Q: The target is a ubiquitin-like domain-containing protein from Helotiales.

Target sequence: MRSPNPDPQTPTPAPRENKPEFGTGNGADTGKPKTVSITVVDQRGDEITFKIKRAKPMLKIMEAFCQHKEIGDISNVRFLYDGIRIDKEHTADSLEMDIEARIDAFLEQQGGGH

Starting nanobody: EVQLLESGGGEVQPGGSLRLSCAASGFTKPVIISSWYRQAPGKQREWVSTIDSGGSNYYAESVKGRFTISRDNAKNTLYLQMSSLRAEDTAVYYCAKGEGEDDDDLTEYRTYWGQGTLVTVKP

Here is the predicted structure of the unmutated complex.
Amino acid sequence: MRSPNPDPQTPTPAPRENKPEFGTGNGADTGKPKTVSITVVDQRGDEITFKIKRAKPMLKIMEAFCQHKEIGDISNVRFLYDGIRIDKEHTADSLEMDIEARIDAFLEQQGGGH
Amino acid sequence: EVQLLESGGGEVQPGGSLRLSCAASGFTKPVIISSWYRQAPGKQREWVSTIDSGGSNYYAESVKGRFTISRDNAKNTLYLQMSSLRAEDTAVYYCAKGEGEDDDDLTEYRTYWGQGTLVTVKP
Repeated sequence: MRSPNPDPQTPTPAPRENKPEFGTGNGADTGKPKTVSITVVDQRGDEITFKIKRAKPMLKIMEAFCQHKEIGDISNVRFLYDGIRIDKEHTADSLEMDIEARIDAFLEQQGGGH
Repeated sequence: EVQLLESGGGEVQPGGSLRLSCAASGFTKPVIISSWYRQAPGKQREWVSTIDSGGSNYYAESVKGRFTISRDNAKNTLYLQMSSLRAEDTAVYYCAKGEGEDDDDLTEYRTYWGQGTLVTVKP
């Protein structure tokens, strides 16, 4: 007899934020939802999850993440969605996110030497 | 202290039905999202269904038409009605709830997990 999964706090590593993995869009309701759930994952694997309106700029996510992580300079973090670098003015709509999305956050090392 | 307690798991024949419950307590902020996940032995945990704060329901394609998520806010309980069960539905089912302060534009939320309830579809 095998033990059940011992840690329900384990991150969900398998599901990627691709439309096919959450079915094909509309779930039980018709029409596109006005909000999206965005999970930002840092280099350590720590996750912070936000619910944001689809038309709001990703700057809001970036600022909230940096505030949570006590990172004073937002430019020190690179945010990627499905391998695409996210700009401050991108939105969930412009990035074609569906119901849920996963954003990877990388602290950039100051390689320039200033 | 947040507690989520799943119940309703057990053994069932193929084609059978079960209703899972998740009784919640200890939240000090609004619950803005509630979900069911499952994990079969040796496999990665997978998303099953979600009900958001606006009451919209979403389902993984593998369970669509067979599972129904619902909630009873007066009892602070989340449900998953499962029907037409198949062997591949055998898994530990987890309740997950996101706690956050509602905001019009952006809400950060923390996810809490239950301990899980085992569903076995035999043979």

A: All structures and binding outcomes here are computed predictions, not measurements.

Q: Numbering each chain sequentially, what does the binder mutation D104Y do?

A: D104 is in CDR3, with unknown contacts because the starting design has no reliable placement. Predicted binding is reduced. This candidate cannot be placed either, so contacts offer no explanation, and the start remains the baseline.

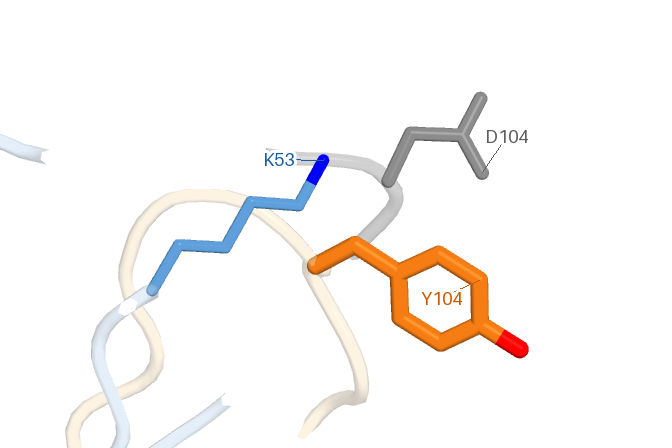
D104Y near target K53, with the old side chain gray, the new one orange and target residues blue. Throughout, dashed lines are the polar contacts of just the one model drawn; the text counts only contacts that most of the models share.

Q: What about L106F with T111D?

A: Neither CDR3 residue has known partners in the baseline. The candidate comes out behind in the prediction. Its position is also uncertain, and neither mutation can be singled out.

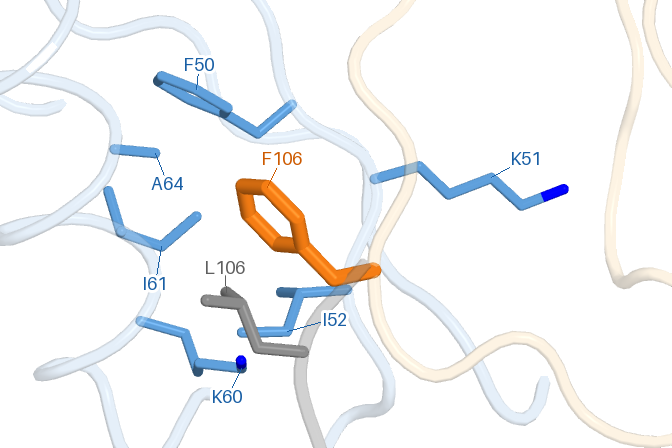
L106F with target F50, I52 and K60.

Q: And N57T, in CDR2?

A: The contacts of N57 are likewise unknown. The threonine version is predicted to bind worse, with no dependable structure to show why.

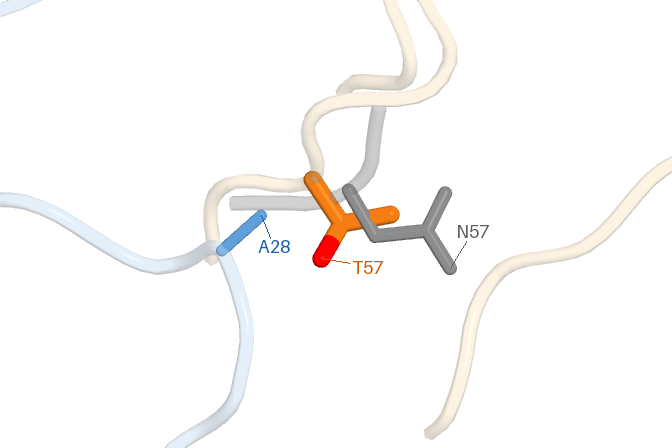
N57T with target A28.

Q: How does N57W fare alongside Y109I?

A: Neither N57 nor Y109, in CDR3, has assignable contacts. Predicted binding is improved, and this becomes the baseline. I109 forms a backbone-to-backbone hydrogen bond with target T49 and rests against T49, F50 and K51, while W57 only brushes target T24, G25 and N26. Pairing with that target strand may anchor CDR3, though either mutation could supply the gain.

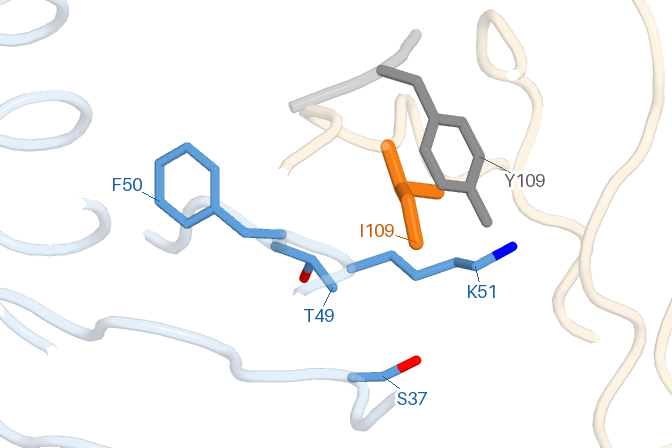
Y109I with target S37, T49, F50 and K51.

Q: What happens with I33S and G54Y?

A: I33, in CDR1, grazes target S37, and G54, in CDR2, has no lasting partner. Predicted binding is essentially unchanged, so the baseline stays. The binder shifts and its I32 settles against target K51, but neither new residue holds a contact, which may explain the indifference.

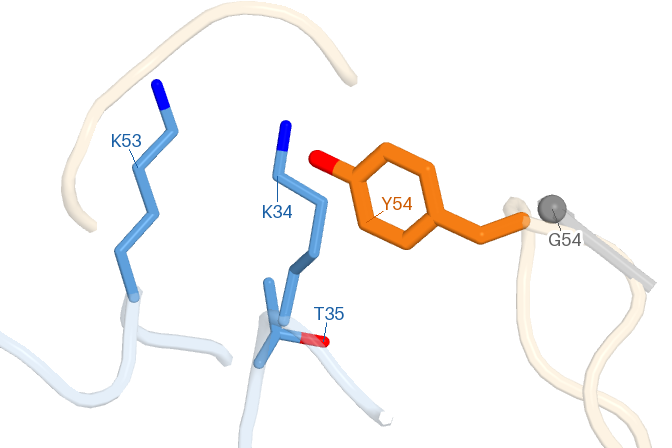
G54Y with target K34, T35 and K53.

Q: And I32D with G55Q?

A: I32, in CDR1, lightly touches target K51, while G55, in CDR2, makes no regular contact. The candidate falls far behind in the prediction and loses its defined placement. Those sparse contacts do not explain so large a drop.

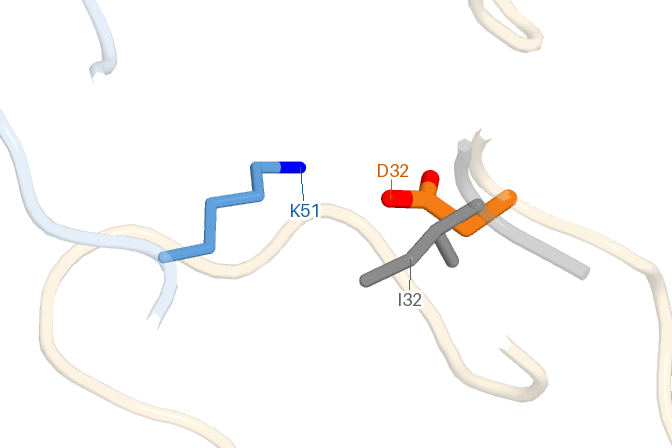
I32D with target K51.

Q: What do S56Y and E108H do?

A: S56, in CDR2, has no consistent partner. E108, in CDR3, lies against target I48 and F50 and hydrogen-bonds to H68 on a target helix. Predicted binding is greatly reduced, leaving no reliable pose. Disturbing the E108 contacts could be responsible, as could the added bulk at binder position 56.

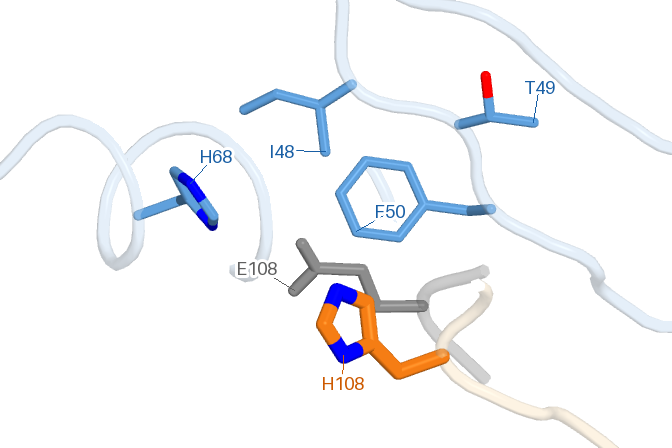
E108H with target I48, T49, F50 and H68.

Q: How about E101P with T111V, both in CDR3?

A: E101 has no stable contact, and T111 just reaches target T49. The modelled interface improves, and both mutations join the baseline. The binder shifts, with V111 now packed against target T49 and P101 still unengaged. Valine may suit the threonine's methyl group, and proline may stiffen the loop, but their effects are not separated.

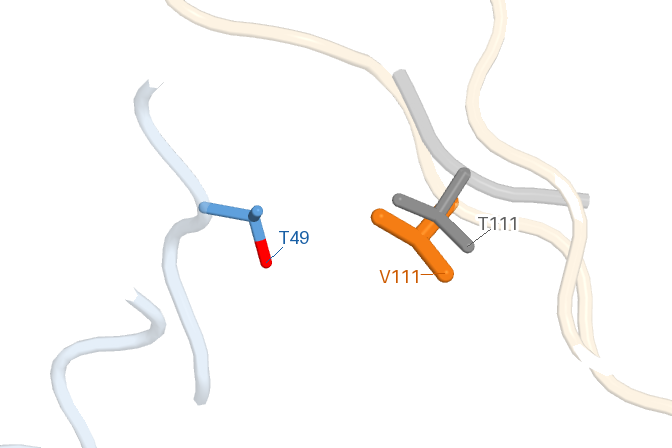
T111V with target T49.

Q: What does D105Q change?

A: D105, in CDR3, shares a backbone hydrogen bond with target K53, and both packs against and salt-bridges target K56. The candidate is predicted to bind far better and becomes the baseline. Q105 merely skims target K51 and K53, but the binder moves: its P101 and D103 gain backbone hydrogen bonds to target K51, and D103 adds a salt bridge there. Releasing one charge pair plausibly lets the loop find a better arrangement.

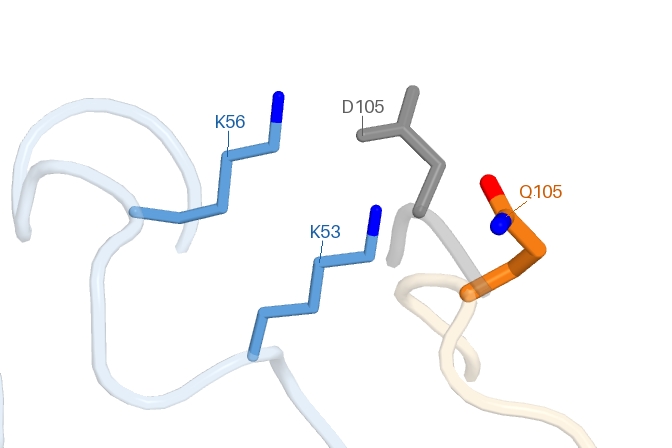
D105Q with target K53 and K56.

Q: And D103G, in the same loop?

A: D103 holds target K51 through that hydrogen bond and salt bridge. The modelled interface deteriorates sharply. Glycine keeps the backbone bond, and binder L106 gains contact with target K60, but the salt bridge disappears. The negative charge probably matters, although glycine may also loosen the loop.

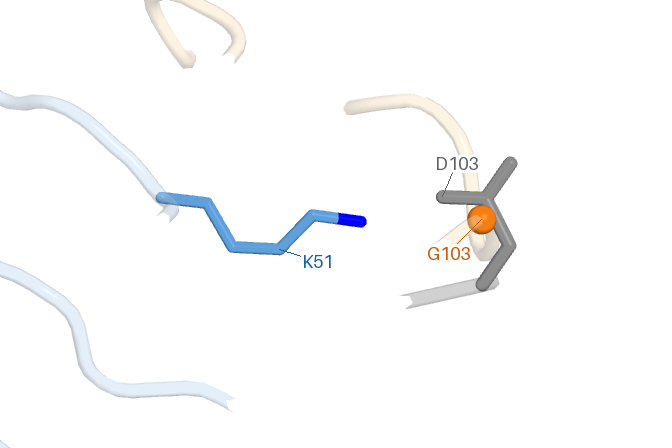
D103G with target K51.

Q: What comes of Y59V with L106V?

A: Y59, in CDR2, has no persistent contact, while L106 sits against target F50 and I52. Predicted binding is much reduced. In a shifted pose, V106 keeps target I52 but loses F50. Target K51 trades its hydrogen bond with binder P101 for one with Q105 and gains packing from I109. Valine may be too short to span the hydrophobic patch, though Y59V could contribute.

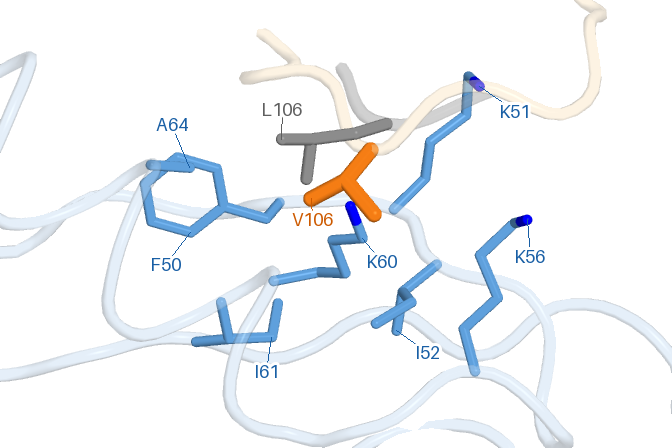
L106V with target F50, K51 and I52.

Q: And I33Y with S35K, in CDR1?

A: I33 has glancing contact with target S37 and E100, and S35 hydrogen-bonds to that glutamate. This pair comes out far behind in the prediction. Y33 packs against and hydrogen-bonds to target S37, and K35 salt-bridges target E100. However, the binder moves, separating its W47 from target D98 and its T50 from target E100. The larger side chains seem to displace more than they add.

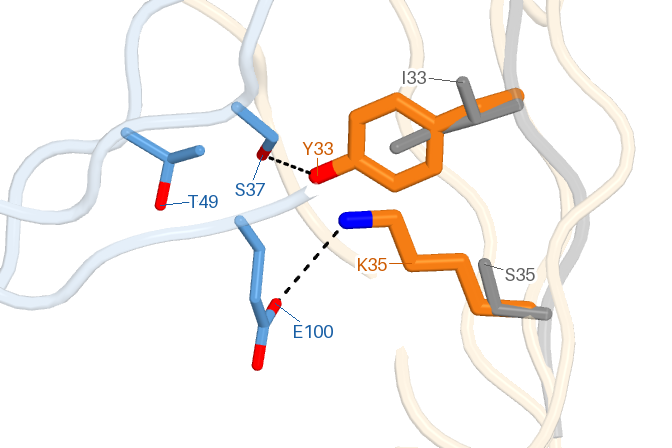
S35K and I33Y with target S37, T49 and E100.

Q: How do W57V and E108L compare with the baseline?

A: W57 now lies on target loop residues P20 and E21, and E108 on target I48 and F50. Predicted binding is about the same, so neither is kept. With the binder repositioned, V57 has no lasting contact, L108 retains target F50, and binder I109 gains target F50 and K51. The lost contacts may be dispensable, or offset by the new packing.

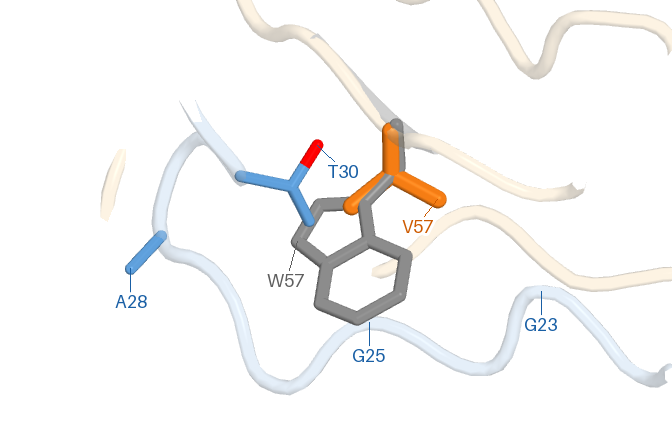
W57V with target G23, G25, A28 and T30.

Q: What about T107F with V111L?

A: In CDR3, T107 pairs its backbone with target K51 and packs against it, while V111 rests on target T49. The candidate is predicted to bind far worse and cannot be placed reliably. Either larger side chain might crowd the pairing with the target strand.

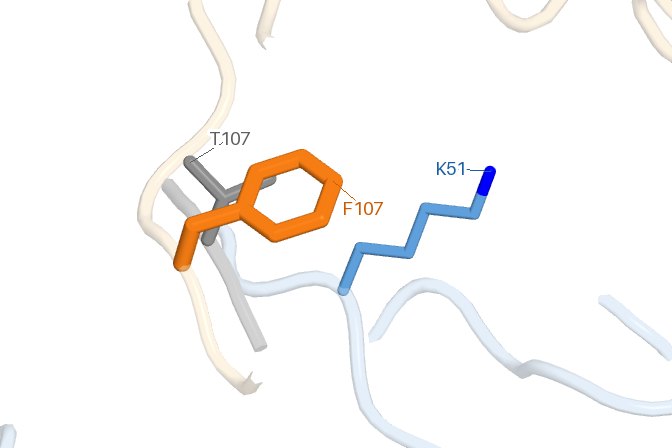
T107F with target K51.

Q: And W57L with Y58S, in CDR2?

A: W57 contacts target P20 and E21, and Y58 leans on target P33 and I99. The modelled interface deteriorates. L57 only grazes target I99, while S58 keeps I99 and hydrogen-bonds to target D98. As the pose changes, binder W47 loses target I99, and binder L106 exchanges target F50 for K60. Reduced aromatic packing is a plausible cause, though neither mutation is isolated.

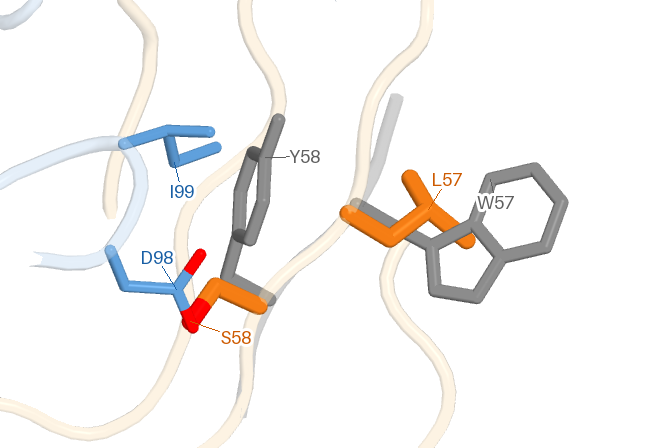
W57L and Y58S with target D98 and I99.

Q: What does L106E do?

A: L106 covers target F50 and I52. Predicted binding is severely reduced, and no trustworthy pose remains. A charged carboxylate probably suits this nonpolar patch poorly, since burying it means giving up water.

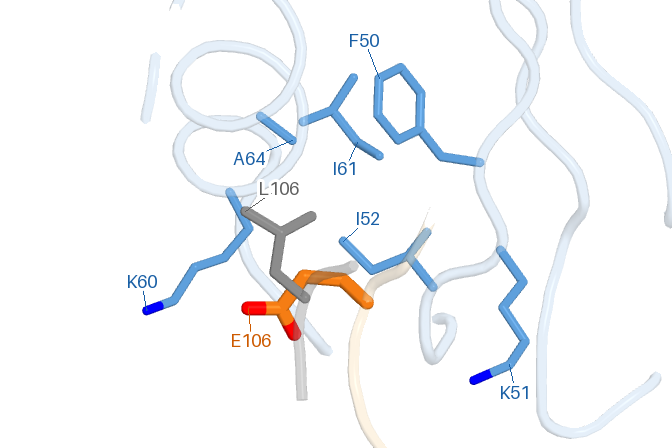
L106E with target F50, I52 and K60.

Q: Which design ranks best overall?

A: The one carrying N57W, E101P, D105Q, Y109I and T111V. It is predicted to bind far better than the start, with a confidently modelled interface.

Its sequence: EVQLLESGGGEVQPGGSLRLSCAASGFTKPVIISSWYRQAPGKQREWVSTIDSGGSWYYAESVKGRFTISRDNAKNTLYLQMSSLRAEDTAVYYCAKGEGPDDDQLTEIRVYWGQGTLVTVKP

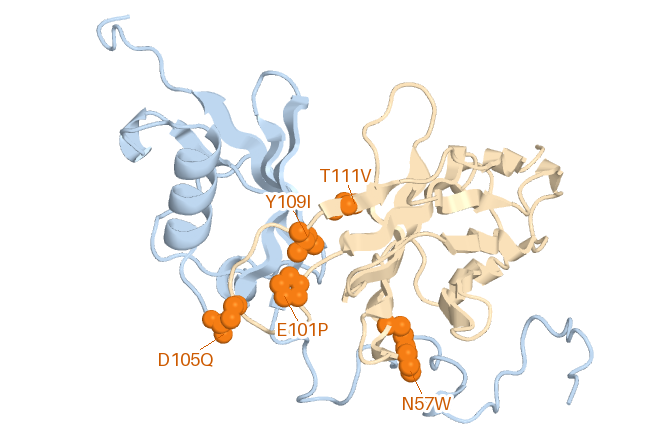
The whole complex, with the target pale blue, the binder pale orange and side chains differing from the start as orange spheres.

Q: What does this target want from a binder?

A: The predictions favor a CDR3 running along the target strand, with binder T107 and I109 pairing through their backbones with target K51 and T49. Single mutations support an acidic side chain at binder position 103 for target K51, hydrophobic leucine at 106 for target F50 and I52, and neutral glutamine over aspartate at binder position 105. Support for binder P101, I109 and V111 comes only from paired mutations.

The models also favor binder hydroxyls at S35, Y37 and T50 around target E100, and aromatic binder W47 and Y58 against target I99. Salt bridges join binder R45 to target E47 and binder D104 to target K53.

They disfavor glycine at binder position 103 and negative charge at 106. Less certainly, they disfavor shrinking binder residues 58 or 106, or enlarging 33, 35, 107 or 111. A salt bridge appears worthwhile only when it leaves the surrounding contacts well arranged.